User: How can a nanobody cover a site where greasy helix side chains sit beside polar strands and acidic residues? The target is ubiquitin-fold modifier-conjugating enzyme 1 from Dictyostelium discoideum.

Target: MDNHTKQTVQQIPLLTVKAGPRDGDKWIDRLKEEYQALIKYVEINKKADNDWFNIESNPLGTRWQGKCWYIYNFKKYEFDLEFDMPVTYPETAPEIAIPELDGKTEKMYRGGKICLTIHFKPLWSRNVPHFGIAHALALGLAPWLAAEVPHLVDNGIIKHKEDK

Starting nanobody: DVQLVESGGGLVQPGGSLRLSCAASGFTISSYTMGWFRQAPGKEREFIGAIQPRFGIDFYAVSEWGRFTISRDNSKNTLYLQMNSLRPEDTAVYYCAASSRLFGFYEEHYDYWGQGTLVTVSS

Structure prediction before any mutation:
Amino acid sequence: MDNHTKQTVQQIPLLTVKAGPRDGDKWIDRLKEEYQALIKYVEINKKADNDWFNIESNPLGTRWQGKCWYIYNFKKYEFDLEFDMPVTYPETAPEIAIPELDGKTEKMYRGGKICLTIHFKPLWSRNVPHFGIAHALALGLAPWLAAEVPHLVDNGIIKHKEDK
Amino acid sequence: DVQLVESGGGLVQPGGSLRLSCAASGFTISSYTMGWFRQAPGKEREFIGAIQPRFGIDFYAVSEWGRFTISRDNSKNTLYLQMNSLRPEDTAVYYCAASSRLFGFYEEHYDYWGQGTLVTVSS
Repeated sequence: MDNHTKQTVQQIPLLTVKAGPRDGDKWIDRLKEEYQALIKYVEINKKADNDWFNIESNPLGTRWQGKCWYIYNFKKYEFDLEFDMPVTYPETAPEIAIPELDGKTEKMYRGGKICLTIHFKPLWSRNVPHFGIAHALALGLAPWLAAEVPHLVDNGIIKHKEDK
Repeated sequence: DVQLVESGGGLVQPGGSLRLSCAASGFTISSYTMGWFRQAPGKEREFIGAIQPRFGIDFYAVSEWGRFTISRDNSKNTLYLQMNSLRPEDTAVYYCAASSRLFGFYEEHYDYWGQGTLVTVSS
């Protein structure tokens, strides 16, 4: 993780409510914190000219979906992403999937769920309940894209829309 | 026909307060994410905050935390923006907007827009 990413992550608000999807009114309190952290993260990214994702949830806040982008060799690559909030959230981080890449990289589990480094789960666990969706994106998905998208492009596994 | 009409704008002194209203017709505001945006002269339209339909979760741009509060009165089909501790840089045209999305803070997320109401913060 580079110094810019470390500085960005440090600016994301830490969450306080330890609640998952089945915890009634506490889940609503947790979702409010998730929204505020996501908005702050997006504002930081816009100021850095790196507005790299856009996500939304279902009515209950339990299923999230959207798009993410990565720039490589002056071309912008776009991916659909999705994740469910685990029943044990926030003890367990959400498992982010990029279904269109399923079977195209060793850095994935079944269904296109991205495979993170061995450091991610301990880092997440040590920071429960203070890490949220914004942190999973910043510490999980963003580094994964940076490691994998160049490889997938260079080996011809994925192509930019304009090269088709 | 869907219509959003903002009101309550005007001249206010620095440090003052103002409450904007947005009357909706042609749809039920409790079924939509209802948001407020503003546009200062020569600047892009910026997100202030919104209130989600299902749980009534309100959320705000970071710069507005603590000064602005969004609320709604479903019986009047009306959205409100309470603005406190106003500053000259809050001078802008304020717009209410409606989105079918549950979490949106980009302009392109919002489907319906009001005409705007001018707020001027000046001595």

Advisor: It must bury hydrophobic surface while giving any covered polar groups a partner. All structures and outcomes here are computed, not measured. Numbering runs sequentially along each chain, not by an antibody scheme, and every edit is in the binder.

User: Leucine 102 to lysine changes a CDR3 residue that grazes target Tyr35 and Ser57. Is it predicted to bind more strongly?

Advisor: Yes, it appears to, and it becomes the working design. Lys102 rests against target Asn58 and Pro59, a loop that may suit its polar tip.

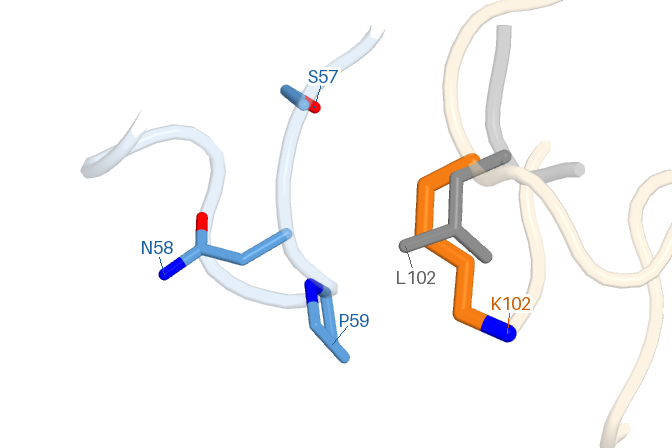
Leucine 102 to lysine, with the old side chain gray, the new one orange and target Ser57, Asn58 and Pro59 blue. The close-ups each come from a single predicted structure, whose polar contacts are dashed; the text counts only contacts that most of the models share.

User: Do lysine 102 to glycine, phenylalanine 105 to tyrosine and tyrosine 106 to arginine improve or spoil binding? Phe105 touches target Ile39 and Val42; Tyr106 meets target Val42, Asn54 and the Phe53 backbone.

Advisor: They greatly improve predicted binding, and all are kept. Gly102 and Tyr105 hydrogen-bond to the target backbone at Ser57 and Ile55 respectively. Arg106 forms a salt bridge with target Asp51, despite nearby Lys46. This polar pairing probably helps, though no single edit can take credit.

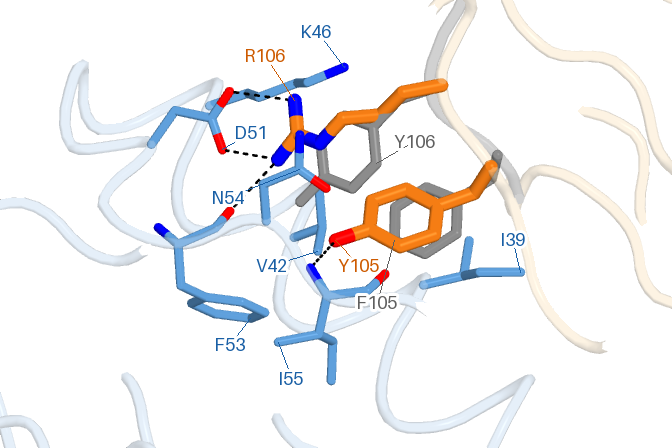
Tyrosine 106 to arginine and phenylalanine 105 to tyrosine, near target Val42, Asp51 and Ile55.

User: Arg101 forms a salt bridge with target Glu56. Does binding get worse or better with arginine 101 to histidine?

Advisor: Most likely neither, by prediction, so arginine stays. His101 still leans on target Glu56, suggesting that the charge pair adds little.

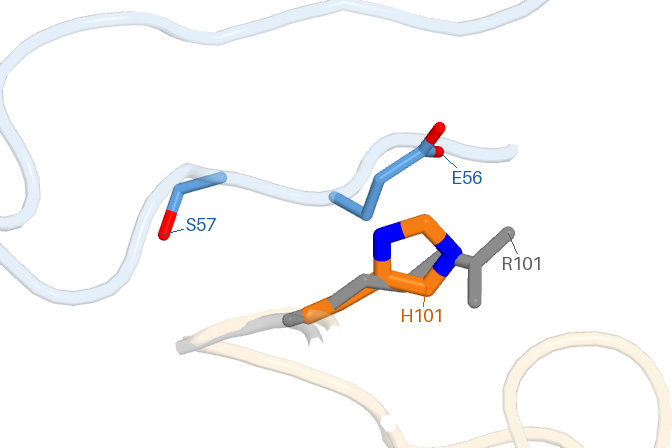
Arginine 101 to histidine, beside target Glu56 and Ser57.

User: Tag this step better, worse or tie: arginine 54 to valine, phenylalanine 55 to tyrosine and histidine 109 to glutamine. In CDR2, Arg54 touches target Pro59 and Leu60, and Phe55 target Trp27, Ile28, Leu31 and Leu60. In CDR3, His109 bonds to target Asn54 and touches Glu56.

Advisor: Slightly better, as modelled, and all three carry forward. Both CDR2 residues keep their partners, while Gln109 trades the target Glu56 contact for a bond to the Ile55 backbone. Binder Tyr105 and Arg106 gain bonds to target Asn54, so a fuller network may explain the gain.

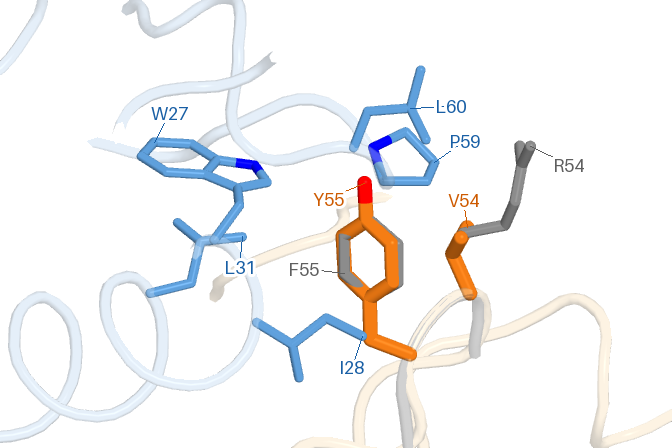
Phenylalanine 55 to tyrosine and arginine 54 to valine, near target Trp27, Leu31 and Pro59.

User: Gly102 pairs backbones with target Ser57. Is glycine 102 to threonine predicted to bind more strongly?

Advisor: No, it appears comparable, and glycine stays. Thr102 lies against target Pro59, perhaps offsetting the loss of both bonds to Ser57, from binder positions 102 and 103.

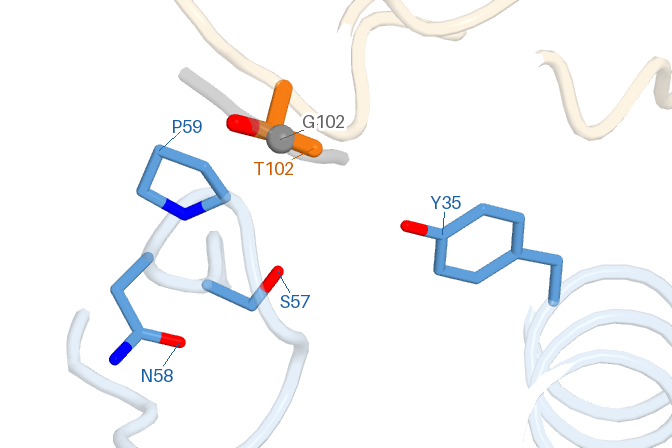
Glycine 102 to threonine, beside target Ser57 and Pro59.

User: Do glutamine 52 to tyrosine, tyrosine 55 to arginine and glutamine 109 to tyrosine help or hurt? Gln52 bonds to target Tyr35 and the Pro59 backbone, Tyr55 covers the patch around target Ile28, and Gln109 bonds to target Asn54 and Ile55.

Advisor: They slightly weaken predicted binding and are dropped. Tyr52 loses both bonds but touches target Tyr35, while Tyr109 still bonds to target Asn54. Arg55 leaves the hydrophobic patch for a salt bridge with target Asp25, possibly a poor exchange.

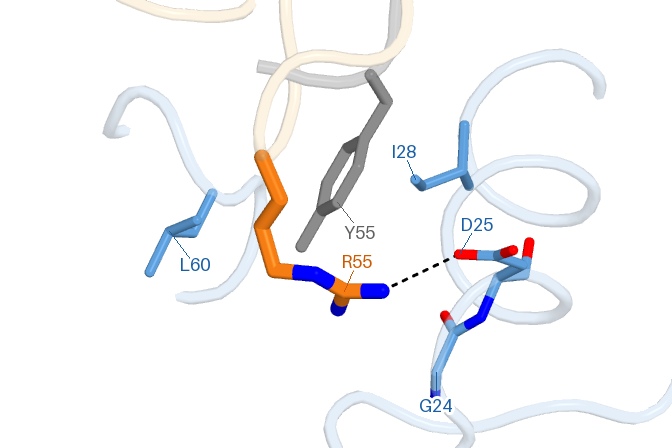
Tyrosine 55 to arginine near target Gly24, Asp25 and Ile28, with the old binder laid onto the new pose.

User: Is binding worse or better with glycine 102 to alanine, glutamate 108 to aspartate and glutamine 109 to tryptophan? Gly102 and Gln109 bond to the target strand; Glu108 has no lasting contact.

Advisor: Probably neither, as computed, so the working design stands. Ala102 touches target Pro59, Asp108 stays free, and Trp109 spreads over target Asn54, Ile55 and Glu56. Packing may replace the lost hydrogen bonds.

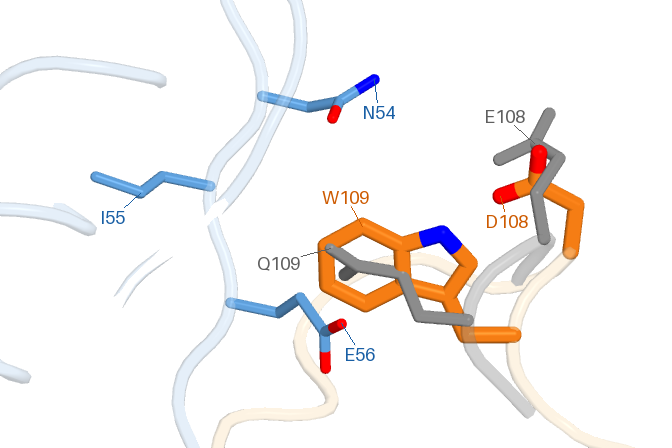
Glutamine 109 to tryptophan and glutamate 108 to aspartate, with target Asn54, Ile55 and Glu56.

User: Better, worse or tie for valine 54 to leucine, tyrosine 105 to phenylalanine and glutamine 109 to glycine? Val54 touches target Pro59 and Leu60; the other two bond to target Asn54 and Ile55.

Advisor: Worse, by prediction, so none is kept. Leu54 retains those contacts and Phe105 sits on target Ile39 and Val42, but neither Phe105 nor Gly109 bonds to the strand. Losing both anchors is a plausible cause.

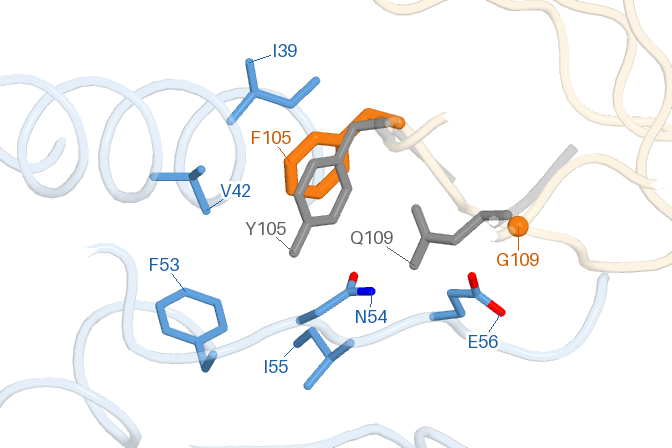
Tyrosine 105 to phenylalanine and glutamine 109 to glycine, near target Val42, Asn54 and Ile55.

User: Are glutamine 52 to glutamate, glycine 102 to alanine and glutamine 109 to phenylalanine predicted to strengthen binding? Gln52 bonds to target Tyr35 and Pro59, the others to the strand.

Advisor: No, binding appears comparable, and nothing carries forward. Glu52 and Ala102 only brush the target, and Phe109 rests on target Asn54. The contacts do not explain why losing these bonds costs so little.

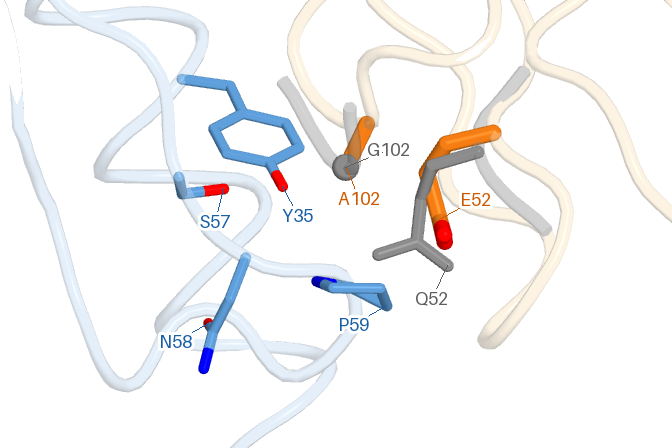
Glycine 102 to alanine and glutamine 52 to glutamate, near target Tyr35 and Pro59.

User: Do isoleucine 29 to phenylalanine, serine 100 to arginine and glutamine 109 to glutamate improve or spoil binding? Ile29, in CDR1, has no stable contact, Ser100 skims target Pro59, and Gln109 holds the strand.

Advisor: They are predicted to spoil it badly and are discarded. Phe29 and Arg100 gain no contacts. Glu109 loses its bonds and lies near target Glu56, and binder Tyr105 also releases the strand. Charge repulsion is a likely contributor, though it is not isolated.

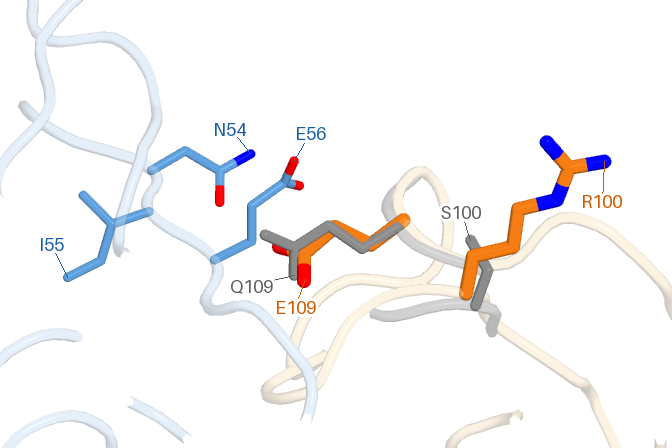
Glutamine 109 to glutamate and serine 100 to arginine, with target Asn54 and Glu56.

User: Does binding get worse or better with glycine 102 to alanine, glutamate 108 to serine and glutamine 109 to phenylalanine? Of these, only Glu108 makes no bond to the strand.

Advisor: Most likely neither, as modelled, so the working design remains. Ala102 meets target Pro59 and Phe109 target Asn54, while Ser108 stays unengaged. Again, packing may compensate.

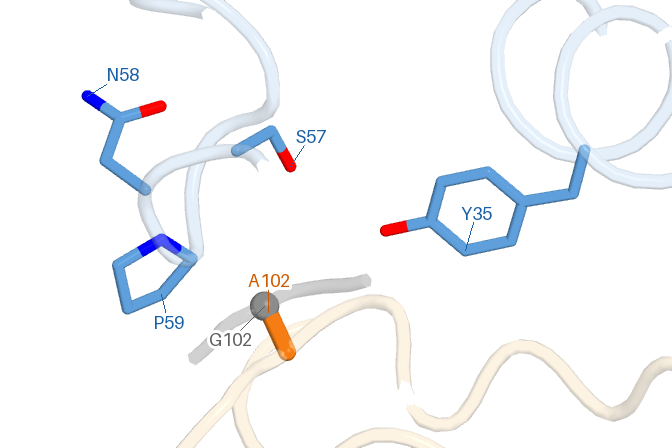
Glycine 102 to alanine, beside target Ser57 and Pro59.

User: Tag glutamine 52 to leucine, glycine 102 to alanine and glutamine 109 to phenylalanine as better, worse or tie. The old residues bond to target Tyr35, Pro59 and the strand.

Advisor: Far worse, by prediction, and not kept. Leu52 touches target Tyr35 without bonding, Ala102 makes only glancing contact, and Phe109 meets target Asn54. The earlier Glu52 variant tied and differs only at this position, so leucine accounts for the drop. Presumably this spot needs a polar group, which glutamine, glutamate and even tyrosine carry.

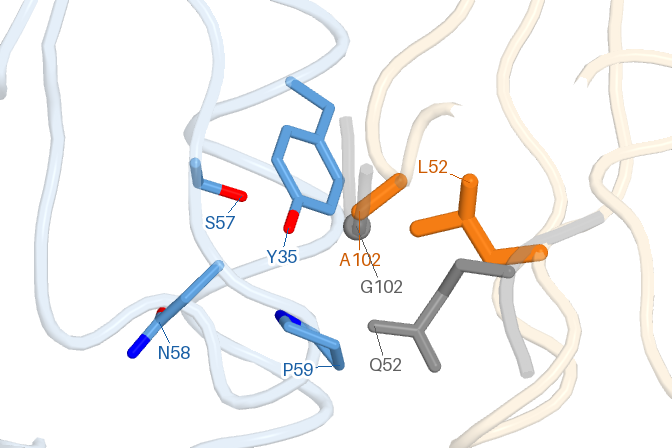
Glycine 102 to alanine and glutamine 52 to leucine, near target Tyr35 and Pro59.

User: Are glycine 102 to tyrosine, tyrosine 105 to valine and arginine 106 to threonine predicted to strengthen binding? All three old residues bond to the strand, and Arg106 also pairs with target Asp51.

Advisor: No, it appears far weaker, and they are dropped. Tyr102 lies on target Asn58 and Pro59 and bonds through its backbone to Tyr35. Val105 touches target Ile39 and Val42, while Thr106 hardly reaches the target. Losing the strand bonds and salt bridge together probably outweighs the new contacts.

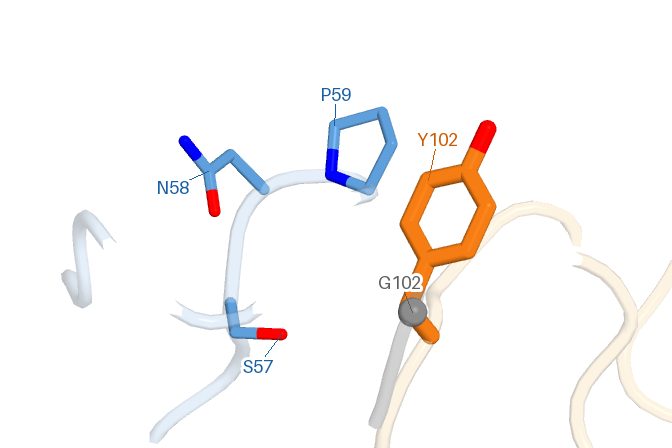
Glycine 102 to tyrosine, beside target Asn58 and Pro59.

User: Gln109 bonds to target Asn54 and Ile55. Does glutamine 109 to phenylalanine alone improve or spoil binding?

Advisor: It seems to do neither in the predictions, so glutamine stays. The ring covers target Asn54, Ile55 and Glu56, apparently making up for the bonds.

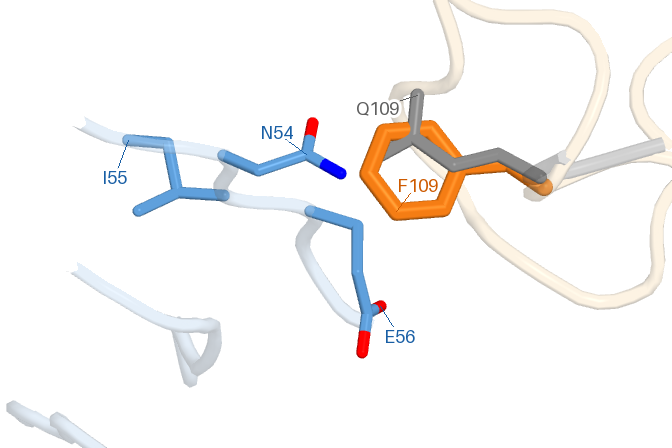
Glutamine 109 to phenylalanine, against target Asn54, Ile55 and Glu56.

User: Which design is best overall?

Advisor: The working design from the fourth step, predicted to bind far better than the start. Its new residues are Val54, Tyr55, Gly102, Tyr105, Arg106 and Gln109.

Final nanobody: DVQLVESGGGLVQPGGSLRLSCAASGFTISSYTMGWFRQAPGKEREFIGAIQPVYGIDFYAVSEWGRFTISRDNSKNTLYLQMNSLRPEDTAVYYCAASSRGFGYREEQYDYWGQGTLVTVSS

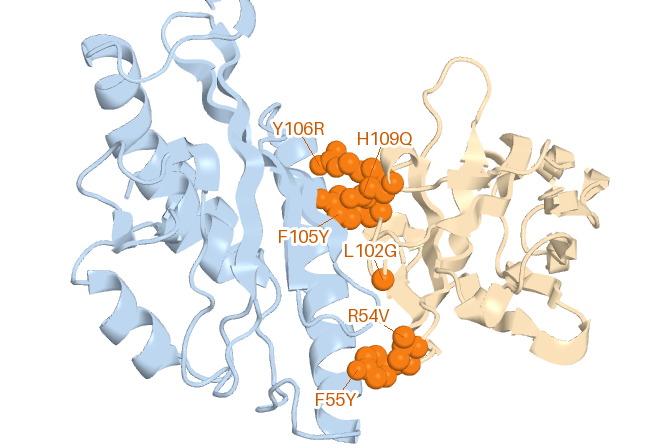
The final complex, with the target pale blue, the binder pale orange and side chains that differ from the start as orange spheres.

User: What does this target want from a binder?

Advisor: The predictions favor hydrophobic cover for the helices: binder Tyr55 and Ile57 around target Ile28 and Leu31, and binder Phe59 and Phe103 on target Tyr35 and Ile39, though of these only position 55 is varied. Along the strand they favor Tyr105 for hydrogen bonds and Arg106 opposite target Asp51.

Binder position 52 does best with glutamine or glutamate, 102 accepts glycine, alanine or threonine, and 109 takes glutamine or an aromatic ring. The predictions argue against leucine at 52 and, less certainly because those edits come in groups, against arginine at 55, glutamate or glycine at 109, and removing the bonding side chains at 105 and 106.